The target was a DUF86 domain-containing protein from Methanomicrobiales, and the sequence used may represent only one of its domains. The binding site was a largely helical surface in which acidic and nonpolar residues were interspersed, with further contributions from a short loop and the C-terminus.

Target sequence: MKRDSVFIEHILHEIGYIEEKCQQKTLDDLYSDVDLQHIVSRALEIIGEASRNVSMAIKDRYPDIPWKEMIGVRDRIIHSYFSINWVIVWDIVTNELFTLKNQLEDVLSEIEE

The starting binder was an antibody Fv: VH: QVQLVQSGAEVKKPGASVKVSCKASGYNISKRTLNWMRQAPGQGLEWMGWIKLRYGRTTYADKFQGRVTFTLDTSISTAYMELSRLRSDDTAVYYCARDAPGTEDLDYWGQGTLVTVSS VL: DVVMTQSPLSLPVTLGQPASISCRSSQSLPGPLVKERFHWYLQKPGQSPQLLIYLVSNRYSGVPDRFSGSGSGTDFTLKISRVEAEDVGVYYCMQVRQRLPTFGQGTKLEIK

All structures and outcomes reported here are predictions from a structural model, plausible but not verified by experiment. Numbering is sequential along each chain; binder residues carry the prefix VH or VL, and residues without one belong to the target. Each mutant was made from, and compared with, the best design so far, termed the working design.

The first mutation, VH E104S, replaced a CDR-H3 glutamate lying near the similarly charged D106. The mutant ranked about level with the starting design and was not kept. Serine made no steady target contact, while VL K35 lost its salt bridge to E69 and VL R37 its contact with Q103. These losses may have offset any relief of repulsion.

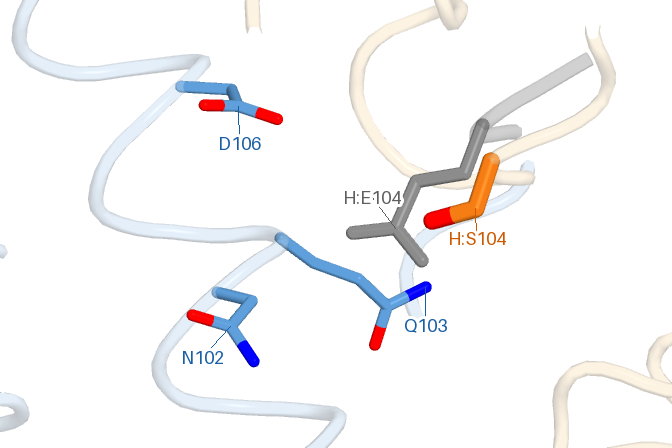
VH E104S near target N102, Q103 and D106, with the old side chain in gray, the new one in orange and target residues in blue. In every panel, a dashed line is a polar contact in that particular model; a bond that most other predictions lack is treated as absent in the text.

In CDR-L3, VL R97L removed an arginine that formed a salt bridge with E96 and a hydrogen bond from its backbone to T99. Predicted binding was weaker, and arginine was retained. The mutant could not be placed reliably on the target, so its contacts were uncertain, but the loss of a positive charge opposite E96 was a plausible cause.

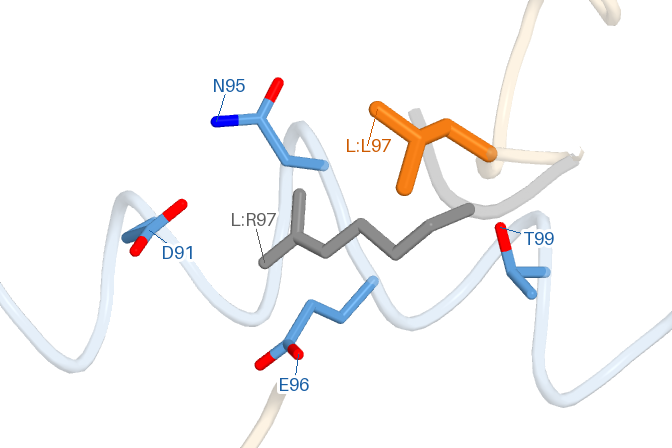
VL R97L, superimposed on the working design's pose, with target D91, N95, E96 and T99.

VH R57L made the same exchange in CDR-H2, where the arginine paired with E105 and hydrogen-bonded to N102, close to the positive K101. This mutant ranked lower. Leucine only grazed E105, and new packing of VH K31 against S109 and VH K52 against E105 did not compensate. The arginine's polar bonds apparently outweighed any repulsion from K101.

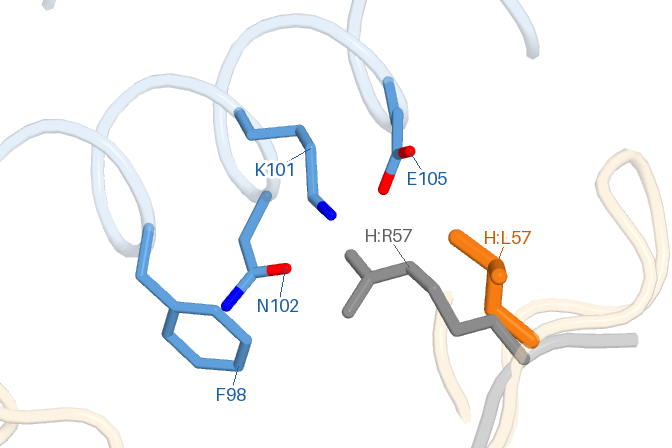
VH R57L with target F98, K101, N102 and E105.

In the same loop, VH K52N replaced a lysine that formed a salt bridge with D106, lay against N102 and hydrogen-bonded to that residue's backbone. The result was inferior by the score. Asparagine instead made a hydrogen bond to E105; VH K31 gained contact with S109, but the VL contacts with E69 through lysine and Q103 through arginine disappeared. A short, neutral amide probably could not substitute for a positive charge reaching D106.

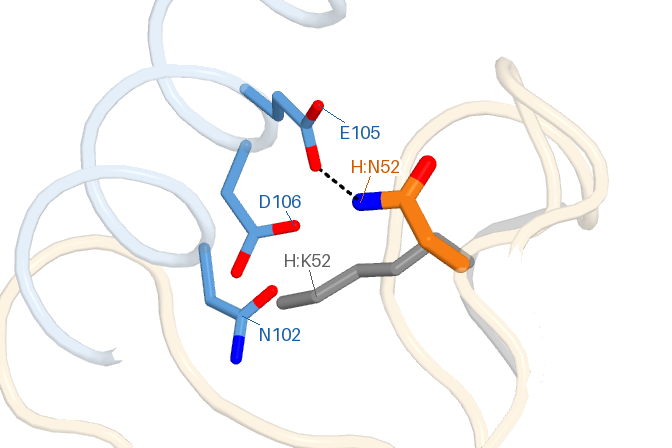
VH K52N with target N102, E105 and D106.

VL G31Y introduced an aromatic ring into CDR-L1 at a glycine that scarcely touched E96. Predicted binding was far weaker, and the mutation was discarded. No dependable bound arrangement emerged. The ring may have lacked room, or the loop may have required backbone angles most accessible to glycine.

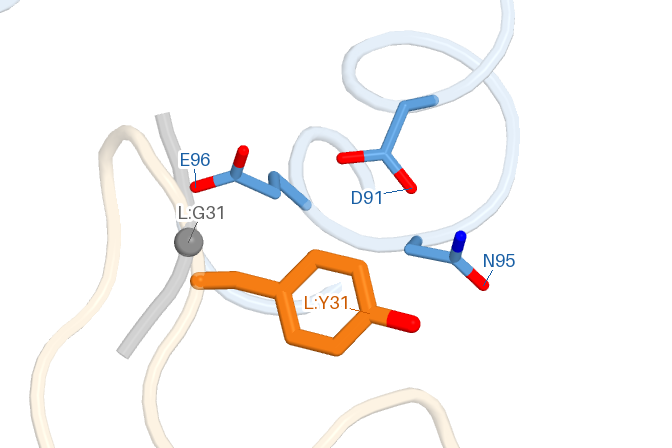
VL G31Y with target D91, N95 and E96.

VH G102V altered a CDR-H3 glycine whose backbone hydrogen-bonded to Q103. The mutant ranked higher and became the working design. Valine preserved that bond, added a backbone hydrogen bond to D106, and packed against D64, I65 and Q103. Its branched side chain seemed to fill vacant space between the target's loop and helix, enough to outweigh the loss of the VH R32 salt bridge to E110 and the VL R37 contact with Q103.

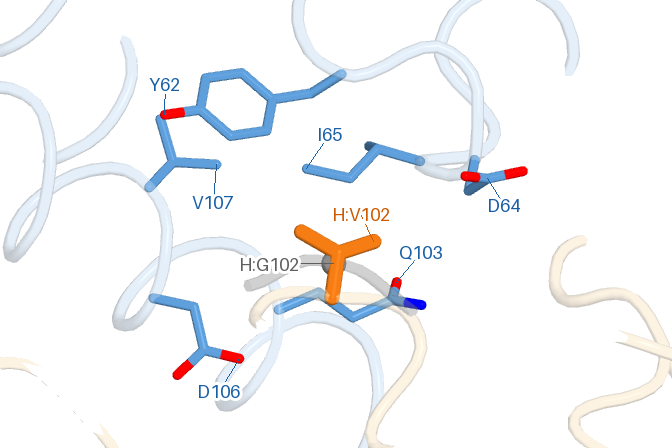
VH G102V among target Y62, D64, I65, Q103, D106 and V107.

On this background, VH R54K exchanged a CDR-H2 arginine that rested on S109 and paired with E112. The ranking was essentially unchanged, so the working design stood. Lysine reproduced both contacts, and VL Q98 gained a hydrogen bond to N95. Either long, positive side chain appeared adequate opposite E112.

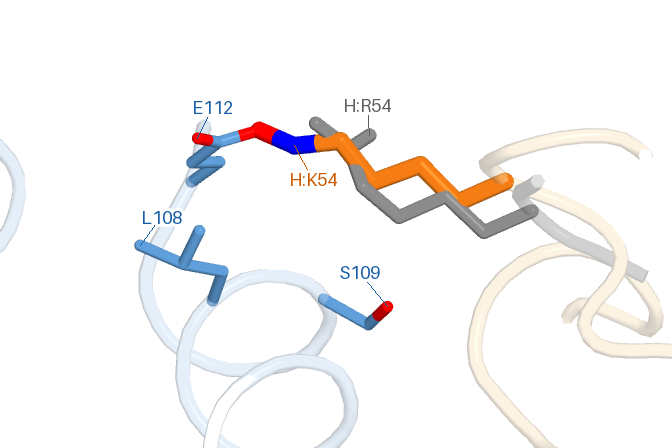
VH R54K with target L108, S109 and E112.

VL L33I changed the branching of a CDR-L1 leucine that packed against E69 and I92 and bonded through its backbone to E96. Neither version was superior by the score, and leucine stayed. Isoleucine maintained those interactions and also reached P66, V73 and L100. The contacts did not explain why this broader packing brought no gain.

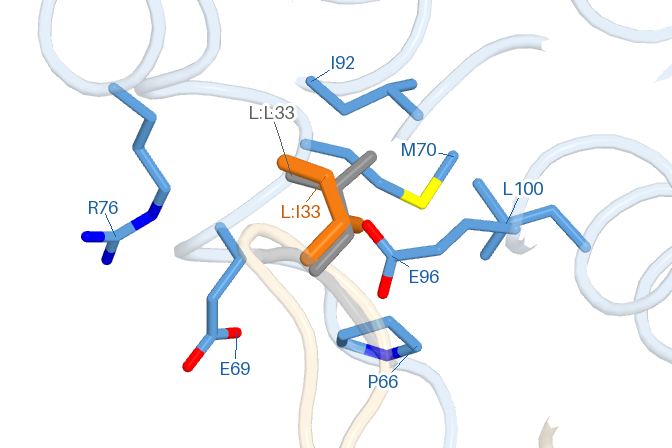
VL L33I among target P66, E69, I92, E96 and L100.

VH Y55F removed the hydroxyl from a CDR-H2 tyrosine in marginal contact with E105, L108 and S109. Predicted binding remained about the same, and the mutation was not adopted. Phenylalanine settled against E105 and L108, suggesting that the hydroxyl contributed little in this setting.

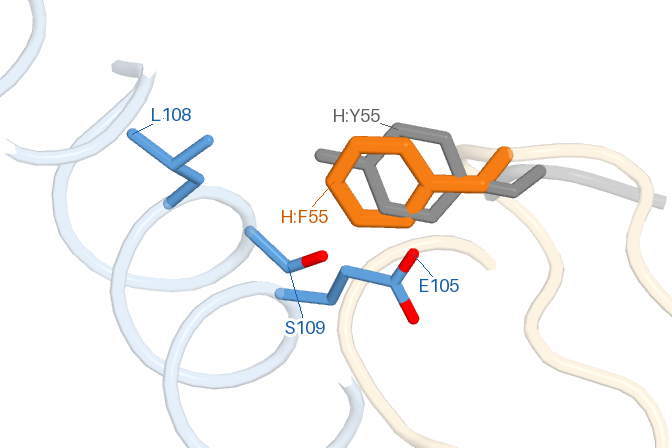
VH Y55F with target E105, L108 and S109.

In CDR-L1, VL P32V replaced a proline lying against I88, D91, I92 and E96. This mutant was superior by the score and was carried forward. Valine still packed against I88 and I92, met R76 in place of D91, and formed a backbone hydrogen bond to E96. Proline has no amide hydrogen, so the mutation probably supplied a donor for the glutamate while preserving a compact nonpolar contact.

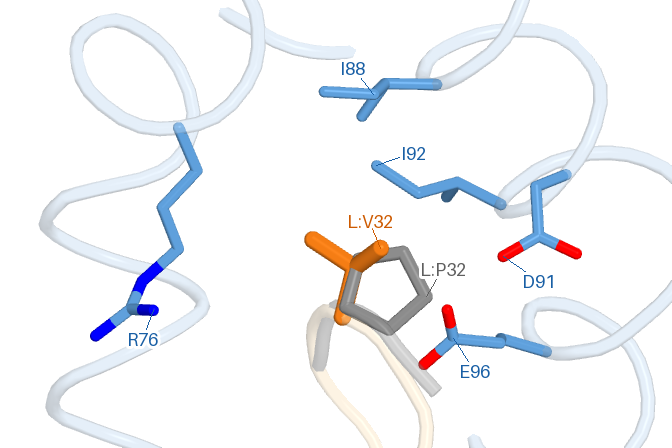
VL P32V with target R76, I88, D91, I92 and E96.

VH K52R revisited the CDR-H2 lysine, which still engaged N102 and paired with D106. Predicted binding was stronger, and the mutation joined the working design. Arginine lay against N102 and formed salt bridges with both E105 and D106, although the bond to the N102 backbone was lost. Elsewhere, VH T33 lost its hydrogen bond to D106, VH W50 left N102, and the acidic VH D99 no longer lay near D106. The broad guanidinium group likely suited the adjacent carboxylates, consistent with arginine outranking lysine and lysine outranking asparagine.

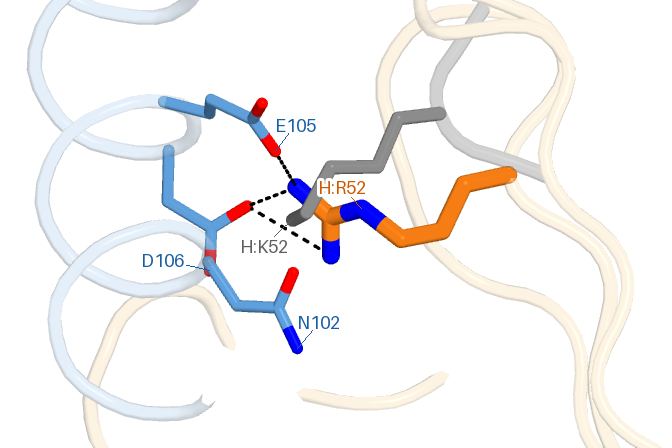
VH K52R with target N102, E105 and D106.

VH Y55F was then tested in the updated working design, where the tyrosine packed against E105 and hydrogen-bonded to its backbone. The two designs ranked alike, and tyrosine remained. Phenylalanine kept the packing without the hydrogen bond, while VH K31 lost a salt bridge to E113. Neither polar interaction therefore seemed essential.

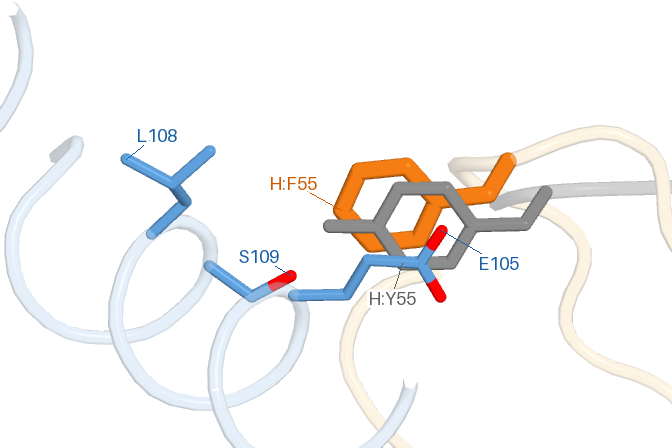
VH Y55F in the updated design, with target E105, L108 and S109.

VL G31N placed a small polar side chain at the CDR-L1 glycine, which still only brushed E96. The mutant ranked far lower. Asparagine was equally marginal at E96, and although VL P30 gained contact with N95, VH W50 lost F98, VH R52 lost its salt bridge to E105, and VH V102 lost its packing with Y62. Local contacts did not explain so large a penalty. Since tyrosine had also fared badly, glycine may have permitted a loop shape that positioned the whole Fv.

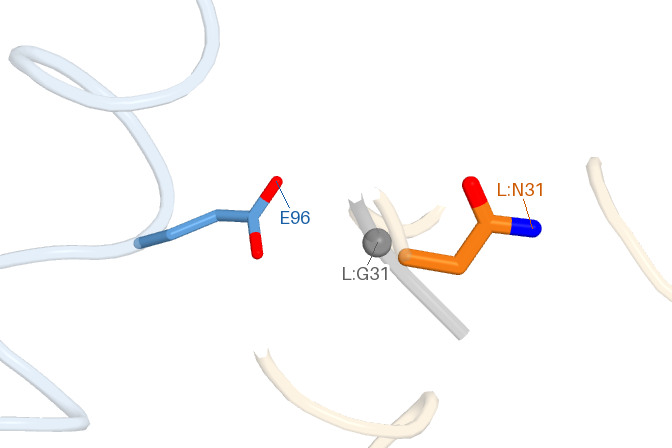
VL G31N beside target E96.

VL L33K introduced a positive charge at the leucine that lay against E69 and I92 and made a backbone hydrogen bond to E96. It was markedly inferior by the score, and leucine was kept. The bound orientation was too uncertain to assign contacts. Given that isoleucine had been tolerated, this position probably needed a nonpolar side chain despite the nearby glutamates, perhaps because burying a charge requires stripping away its water.

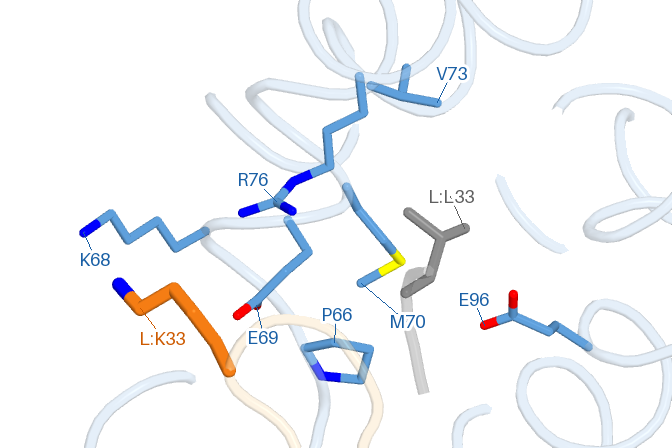
VL L33K, superimposed on the working design's pose, with target P66, K68, E69, V73, R76 and E96.

VL R37G removed the side chain of a CDR-L1 arginine that made only glancing contact with T99 and Q103. Predicted binding hardly changed, and the working design was retained. Glycine had no persistent target contact, while VH W50 regained its packing against N102. The arginine thus appeared dispensable in this background.

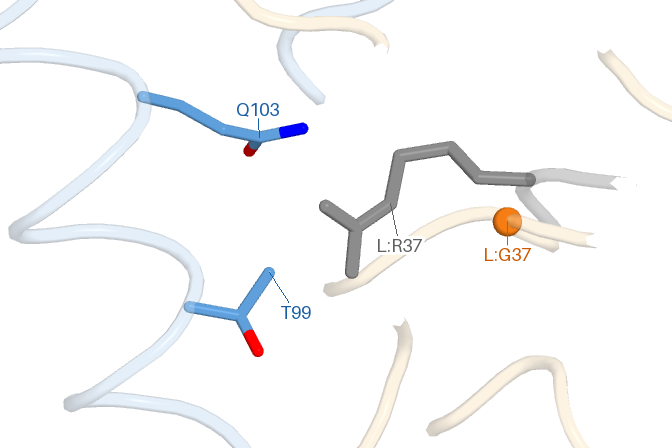
VL R37G with target T99 and Q103.

The best design overall combined VH K52R/G102V with VL P32V. It ranked far higher than the starting design, and its interface was predicted with confidence.

Final sequence: VH: QVQLVQSGAEVKKPGASVKVSCKASGYNISKRTLNWMRQAPGQGLEWMGWIRLRYGRTTYADKFQGRVTFTLDTSISTAYMELSRLRSDDTAVYYCARDAPVTEDLDYWGQGTLVTVSS VL: DVVMTQSPLSLPVTLGQPASISCRSSQSLPGVLVKERFHWYLQKPGQSPQLLIYLVSNRYSGVPDRFSGSGSGTDFTLKISRVEAEDVGVYYCMQVRQRLPTFGQGTKLEIK

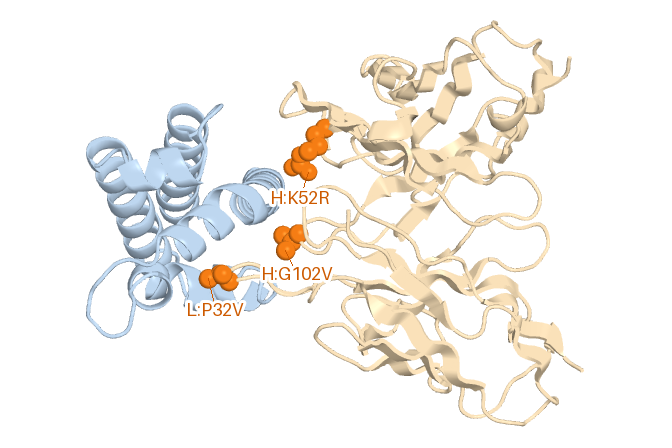
The final complex, with the target in pale blue, the binder in pale orange and the side chains that differ from the start as orange spheres.

Taken together, the predictions favored long, positive CDR-H2 side chains along the target's acidic C-terminal helix: arginine at VH 52 for E105 and D106, arginine at VH 57 for N102 and E105, and either arginine or lysine at VH 54 for E112. Elsewhere they favored aliphatic residues that combined packing with backbone hydrogen bonds. These were valine at VH 102 against Y62, D64, I65 and Q103, and valine at VL 32 followed by leucine or isoleucine at VL 33, both contacting I92 while their backbones engaged E96.

The predictions argued against replacing VL G31, putting lysine at VL 33, or neutralizing VH 52, VH 57 or VL 97, although VL 97 was tested only in the starting design and was not among the final contacts. They were largely indifferent to the hydroxyl of VH Y55 and to the charges of VH E104 and VL R37.